User: The target is a ribosomal protein eL8/eL30/eS12/Gadd45 domain-containing protein from Dethiosulfovibrio, and the binder is a nanobody.

Target sequence: MNVAELTEGRRFVGFKQVRRELLRGNVRKVFIAADADVLMIQEITHICSERGVPVETVDSMASLGRACVIDRGAATAALQRDDRC

Starting nanobody: QVQLQESGGGLVQAGGSLRLSCAASERTSNIHQVGWFRQAPGREREFLAQISWSNGRPYYAESVKDRTTISRDNAKNTVYLEMNNLNADDTGIYFCAALVNVPGPPILYDLYWGQGTQVTVSS

Backbone model:
Amino acid sequence: MNVAELTEGRRFVGFKQVRRELLRGNVRKVFIAADADVLMIQEITHICSERGVPVETVDSMASLGRACVIDRGAATAALQRDDRC
Amino acid sequence: QVQLQESGGGLVQAGGSLRLSCAASERTSNIHQVGWFRQAPGREREFLAQISWSNGRPYYAESVKDRTTISRDNAKNTVYLEMNNLNADDTGIYFCAALVNVPGPPILYDLYWGQGTQVTVSS
Repeated sequence: MNVAELTEGRRFVGFKQVRRELLRGNVRKVFIAADADVLMIQEITHICSERGVPVETVDSMASLGRACVIDRGAATAALQRDDRC
Repeated sequence: QVQLQESGGGLVQAGGSLRLSCAASERTSNIHQVGWFRQAPGREREFLAQISWSNGRPYYAESVKDRTTISRDNAKNTVYLEMNNLNADDTGIYFCAALVNVPGPPILYDLYWGQGTQVTVSS
């Protein structure tokens, strides 16, 4: 897992924001916490598979929250595409 | 395909307790998490609790956490839901669901549902 990617460029944190930006085609990579909500994990991984967006798993919501530099856990996060068409 | 079978439902007196079982078979090595949900007549399916298959770490819905326990018996591939102090609002169909890792280059999870077991709470 390369957490440095979460500190570079614009990112999205949280299920609603990640899903929205995935559906807009604005995401180049998604991170999910292995202990997150089962419905979220199922939905996000299916959207990513359909759209060809790579997914990386992180051990826990606590670990992903730290990687995102926030003061609580994160179920999912995503990296914005730079300029893609 | 993973197969899930709930059991332990039935008629329970108000103030009593329930203990439901969710037995998993077939491709159980790919199970990531198991959750319990319920659905009362005319209402949407409600999340109750989930448990990590590998390390047993539970997570509970706030509305039921004070009277609910989820647990796993590693040897039997079975997840249990215990709930105390039942009332009429707990009547409904209880479902377990398994979040399963689909092997392959893309990381993908599928959610498989059991058939459900009816719990009816009488006064």

How does the starting design sit?

Advisor: It covers a target helix running through Val38 to Ser49, the loop before it and neighboring strands. Numbering is sequential along each chain, with no antibody scheme.

The binder's CDR3 supplies most contacts, through Leu99 and the stretch from Ile107 to Leu111. His32 and Gln33 in CDR1 and Gln50 in CDR2 hydrogen-bond to the target's backbone around the loop, while framework Phe37 rests against target Val38 and Leu39.

All structures and binding effects here are computed estimates, untested by experiment. Each mutant is built on, and compared with, the best design so far, called the template.

User: How does L108N change affinity for the target?

Advisor: It probably lowers it sharply. The binder's Leu108 lies against Thr45 and His46 on the target helix, and with asparagine no reliable binding pose emerges. A polar amide is likely a poor substitute for that nonpolar cover.

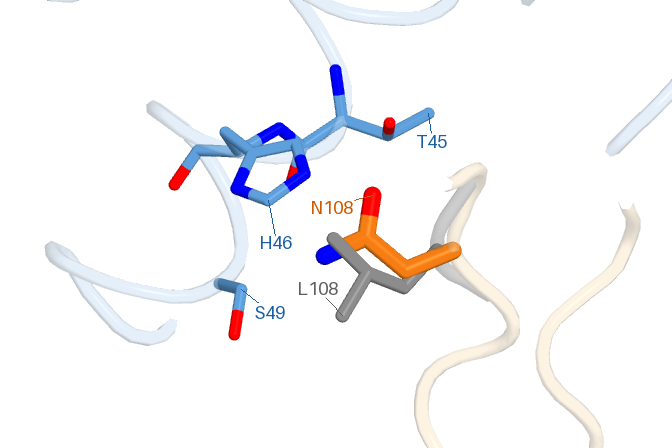
L108N on the template's pose near target Thr45, His46 and Ser49, with the old side chain gray, the new one orange and target residues blue. Dashes in these pictures mark polar contacts in a single prediction; the description keeps to bonds found in a majority of the models.

User: True or false: relative to the template, L99T would favor binding.

Advisor: False; it is predicted to disfavor binding. Leu99 in CDR3 touches target Val38, Ile41 and Gln42, whereas the mutant has no dependable pose. Threonine, shorter and more polar, may fail to fill that space.

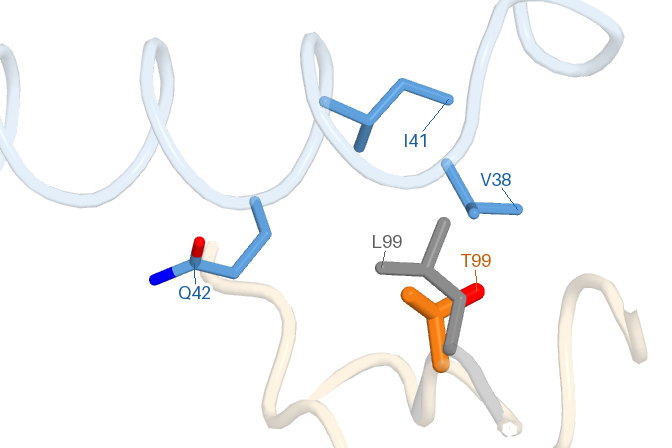
L99T on the template's pose, with target Val38, Ile41 and Gln42.

User: Does I107L hurt binding?

Advisor: No, predicted binding is essentially unchanged. The binder's Ile107 meets Val55 and Glu56 on a target strand. Leucine keeps only Val55, while binder Tyr59 gains contact with target Met61. A similarly sized hydrophobe seems acceptable, but the template stays.

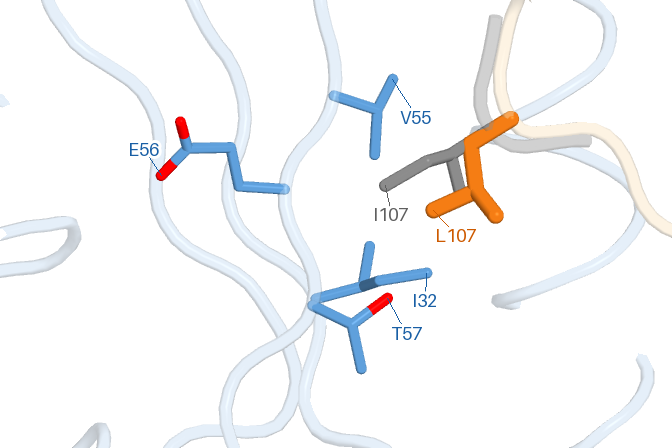
I107L beside target Val55, Glu56 and Thr57.

User: Where does the Y109R mutant land relative to the template?

Advisor: Far below it in predicted binding. The binder's Tyr109 sits against target Ile32 and Ile41, and its backbone hydrogen-bonds to target Thr45 and His46. Arginine leaves the pose uncertain, plausibly because a flexible, charged chain suits those isoleucines poorly.

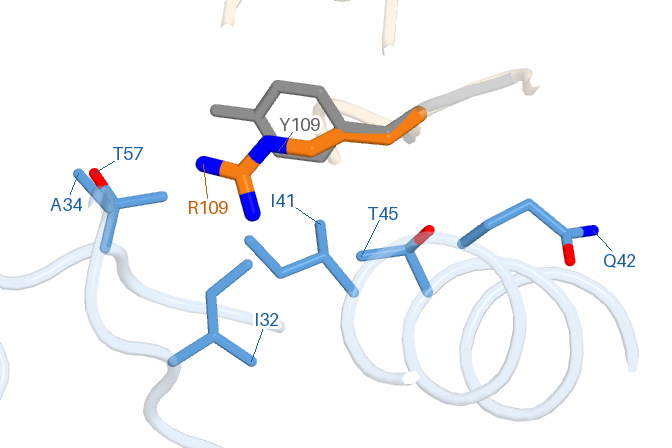
Y109R on the template's pose, with target Ile32, Ile41 and Thr45.

User: Is the L111N mutant worse at binding than the template?

Advisor: Yes, it is expected to be much worse. Leu111 in CDR3 nestles against target Val38 and Gln42, and the mutant finds no convincing placement. Asparagine is close in size, so its polarity beside the valine may be the problem.

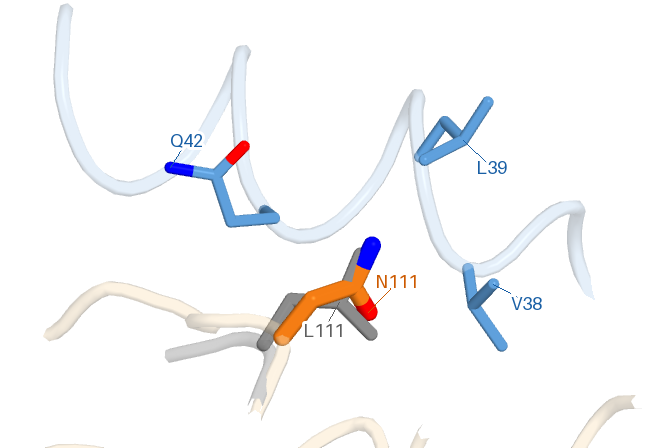
L111N on the template's pose, with target Val38, Leu39 and Gln42.

User: Say whether L99Y raises binding.

Advisor: It doesn't; it lowers predicted binding. The contact of binder Leu99 with target Val38, Ile41 and Gln42 gives way to an uncertain pose. Tyrosine may be too bulky where threonine seems too small.

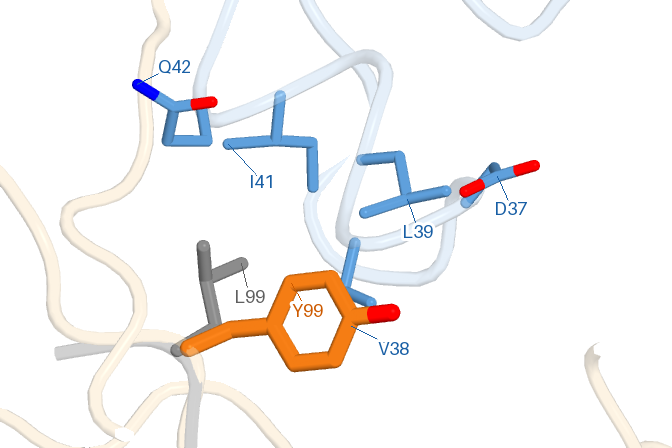
L99Y on the template's pose, with target Val38, Ile41 and Gln42.

User: How does D110S change affinity?

Advisor: It probably lowers it a great deal. Asp110 in CDR3 hydrogen-bonds to target His46, and the serine mutant cannot be placed reliably. Serine can form hydrogen bonds too, but may lack the reach or charge to replace the carboxylate.

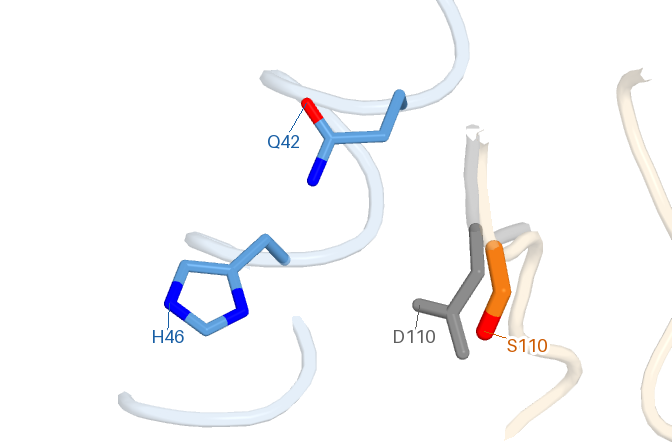
D110S beside target Gln42 and His46.

User: True or false: I107T would favor binding over the template.

Advisor: False; the model says it would disfavor binding. Binder Ile107 leans on target Val55 and Glu56, while threonine gives no trustworthy pose. Since leucine is tolerated, nonpolar bulk seems to matter more than isoleucine's branching, which threonine shares.

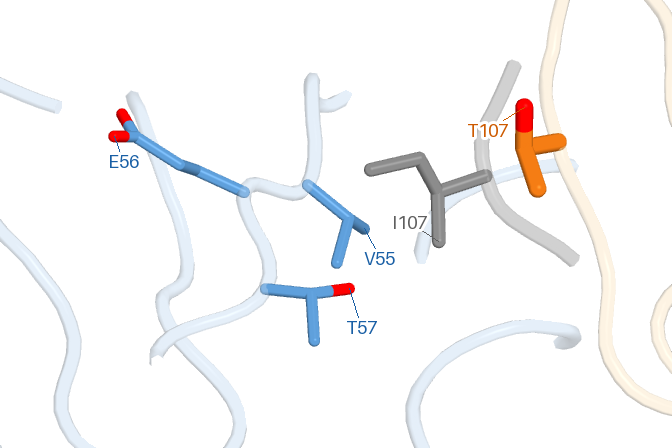
I107T beside target Val55, Glu56 and Thr57.

User: Does L111W hurt binding?

Advisor: Yes, it is predicted to hurt badly. With tryptophan replacing binder Leu111 against target Val38 and Gln42, the complex has no well-defined arrangement. Hydrophobicity alone appears insufficient, and the large ring probably crowds the helix.

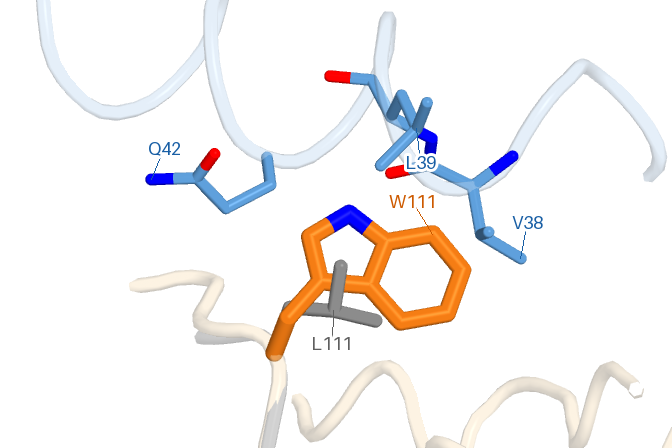
L111W on the template's pose, with target Val38, Leu39 and Gln42.

User: Where does the Y109H mutant land?

Advisor: Far below the template in computed binding. Histidine keeps a ring at binder position 109, yet no credible pose remains. Being smaller and more polar, it likely covers target Ile32 and Ile41 less well than tyrosine does.

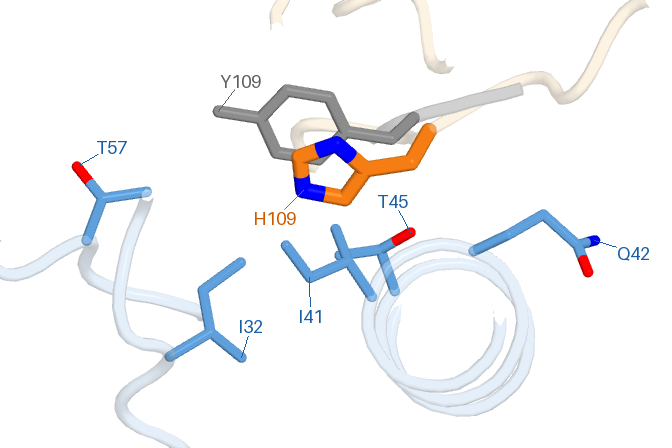
Y109H on the template's pose, with target Ile32, Ile41 and Thr45.

User: Is the H32R mutant a worse binder than the template?

Advisor: Yes, far worse by prediction. His32 in CDR1 both rests on target Ala34 and hydrogen-bonds to its backbone. The arginine mutant's placement is unresolved, perhaps because the longer, charged chain cannot reproduce that close fit.

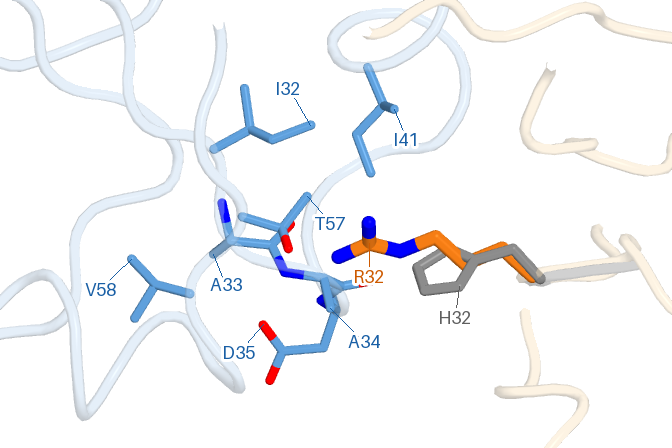
H32R on the template's pose, with target Ala33, Ala34 and Asp35.

User: Say whether D110G raises binding.

Advisor: It doesn't; it lowers predicted binding steeply. Glycine has no side chain to take over binder Asp110's hydrogen bond to target His46, and no firm pose results. Added flexibility could contribute, but serine's similar outcome points to the missing carboxylate.

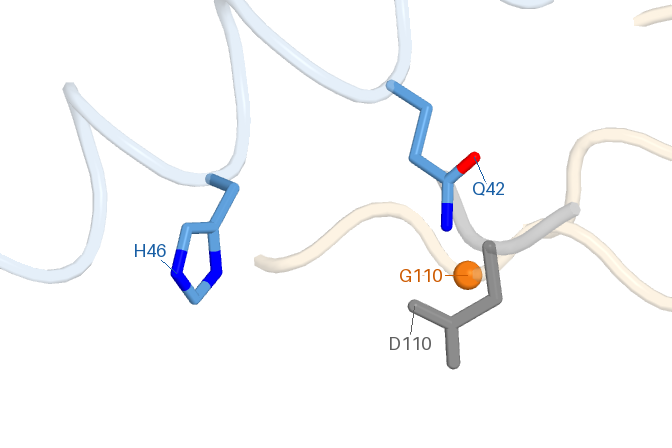
D110G beside target Gln42 and His46.

User: How does Q33A change affinity?

Advisor: It probably raises it, and this mutant becomes the template. Gln33 in CDR1 hydrogen-bonds to the backbone of target Ala34 and contacts target Val38; alanine loses the bond and only grazes Val38. The contacts don't explain the gain, though a small side chain might ease crowding.

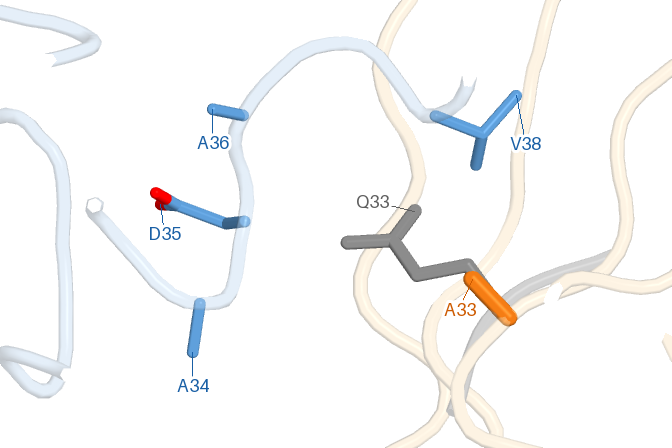
Q33A beside target Ala34, Asp35, Ala36 and Val38.

User: True or false: relative to the template, L111V would favor binding.

Advisor: False; it is expected to disfavor binding strongly. Binder Leu111 reaches target Val38 and Gln42, but with the shorter valine the pose becomes doubtful. Taken with asparagine and tryptophan, this suggests the site needs leucine's size and shape as well as its nonpolar character.

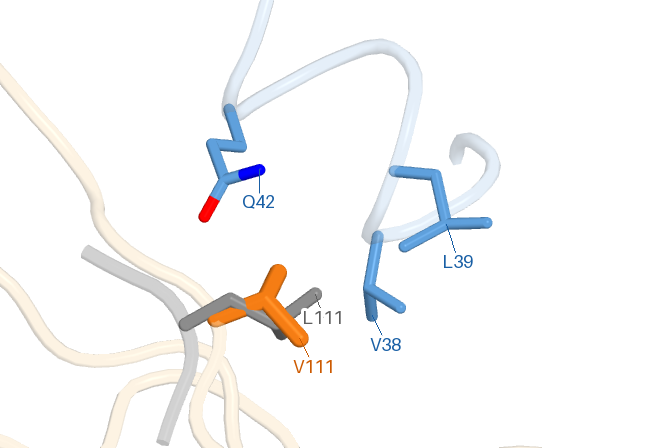
L111V beside target Val38, Leu39 and Gln42.

User: Does P106H hurt binding?

Advisor: No, it is predicted to help, and it joins Q33A in the template. Pro106 in CDR3 touches target Ser49, whereas histidine makes no lasting contact with the target. Next door, binder Ile107 picks up target Glu56, a contact also seen in the starting design. The benefit may be indirect, with the loop settling differently once proline's backbone constraint is gone.

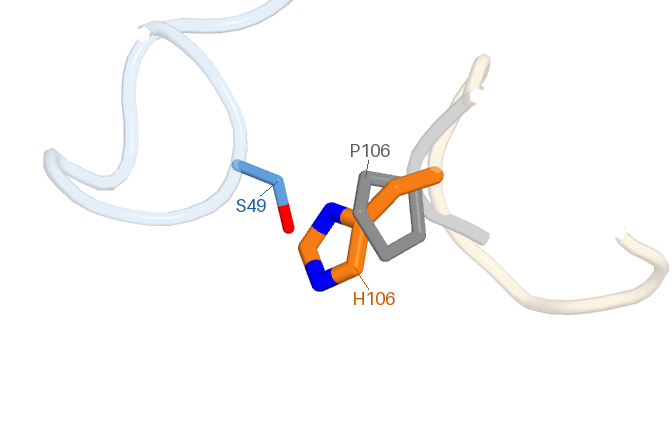
P106H beside target Ser49.

User: Where does the D110L mutant land relative to the template?

Advisor: Below it in predicted binding. Leucine cannot make binder Asp110's hydrogen bond to target His46 and merely brushes target Gln42. The backbone of binder Leu111 gains a bond to Gln42, but binder Tyr109 loses its backbone bond to His46, and Ile107 loses target Glu56. The aspartate may therefore help position the surrounding loop.

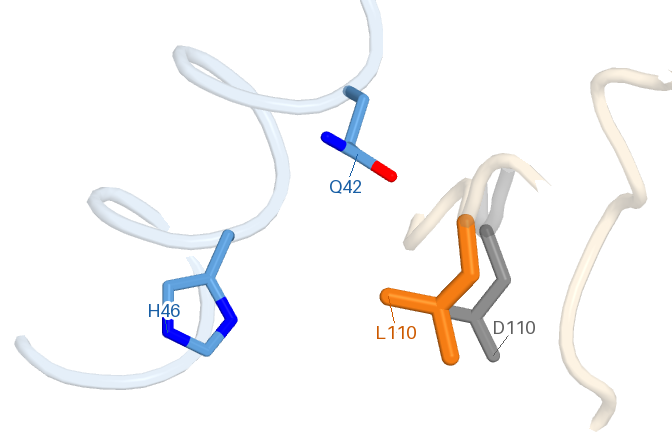
D110L beside target Gln42 and His46.

User: Is the Q50L mutant worse at binding than the template?

Advisor: Yes, it is computed to be far worse. Gln50 in CDR2 hydrogen-bonds to the backbone of target Ala36 and Val38 and lies against target Asp37 and Val38. With leucine, no pose is well supported. It has similar bulk but no amide, so it would likely leave those backbone groups without a partner.

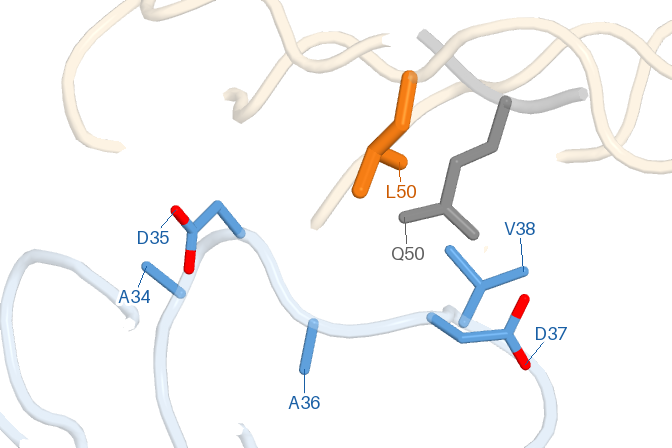
Q50L beside target Ala36, Asp37 and Val38.

User: Say whether Y109F raises binding.

Advisor: It doesn't; predicted binding is about flat, so the template keeps tyrosine. At binder position 109, both rings now rest on target Ile41 and Thr45, with the same backbone bonds to Thr45 and His46. Elsewhere, binder Gln50 gains a bond to the backbone of target Asp35, and binder Ile107 loses target Glu56. The hydroxyl looks dispensable, while the arginine and histidine results suggest the hydrophobic ring matters.

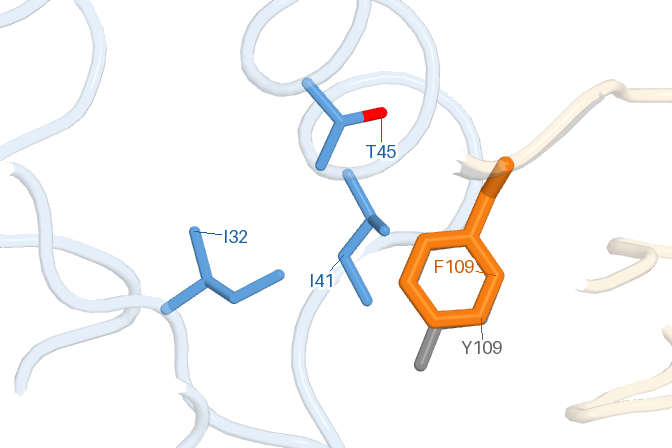
Y109F beside target Ile32, Ile41 and Thr45.

User: How does L99Y change affinity on the current template?

Advisor: It probably lowers it, this time by a large margin. Binder Leu99 still meets target Val38, Ile41 and Gln42, and tyrosine again leaves the placement unsettled. The edits at binder positions 33 and 106 apparently make no room for the ring.

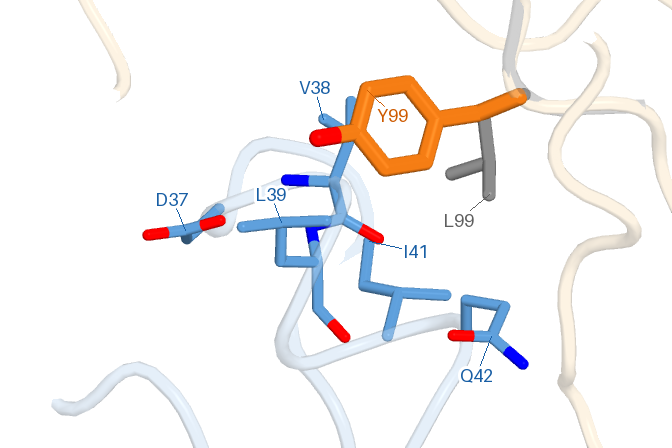
L99Y on the current template's pose, with target Val38, Ile41 and Gln42.

User: Which design is best overall?

Advisor: The one carrying Q33A and P106H. It is predicted to bind far better than the start, though its modeled interface is only moderately certain.

Final nanobody: QVQLQESGGGLVQAGGSLRLSCAASERTSNIHAVGWFRQAPGREREFLAQISWSNGRPYYAESVKDRTTISRDNAKNTVYLEMNNLNADDTGIYFCAALVNVPGPHILYDLYWGQGTQVTVSS

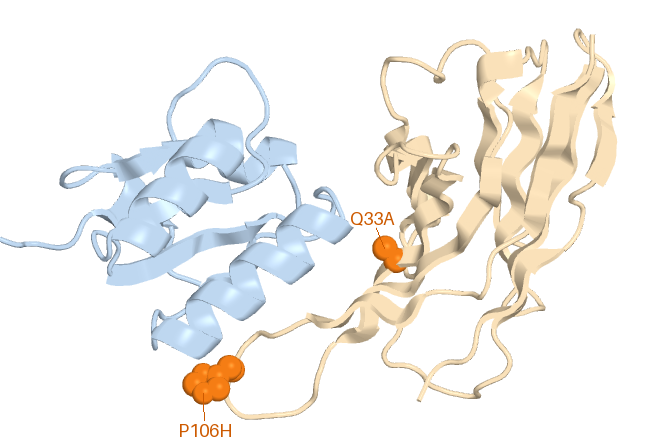
The final complex, with the target pale blue, the binder pale orange and the Q33A and P106H side chains as orange spheres.

User: What does this target want from a binder?

Advisor: The predictions favor a closely fitted, nonpolar CDR3 along the target helix. That means leucine at binder positions 99 and 111 around target Val38 and Gln42, leucine at 108 over target Thr45 and His46, and tyrosine or phenylalanine at 109 against target Ile41. Isoleucine or leucine suits binder position 107 beside target Val55. Framework Phe37 also covers target Val38 and Leu39, though no mutant tests it.

They also favor keeping specific polar partners: binder Asp110 for target His46, and binder His32 and Gln50 for the backbone around the target loop. Alanine at binder position 33 and histidine at 106 are preferred even though each gives up direct contact, so more contact is not always better.

The changes to avoid, by these predictions, are polar or charged side chains at the nonpolar positions, larger or smaller ones at 99 and 111, and replacements of the polar partners at 32, 50 and 110.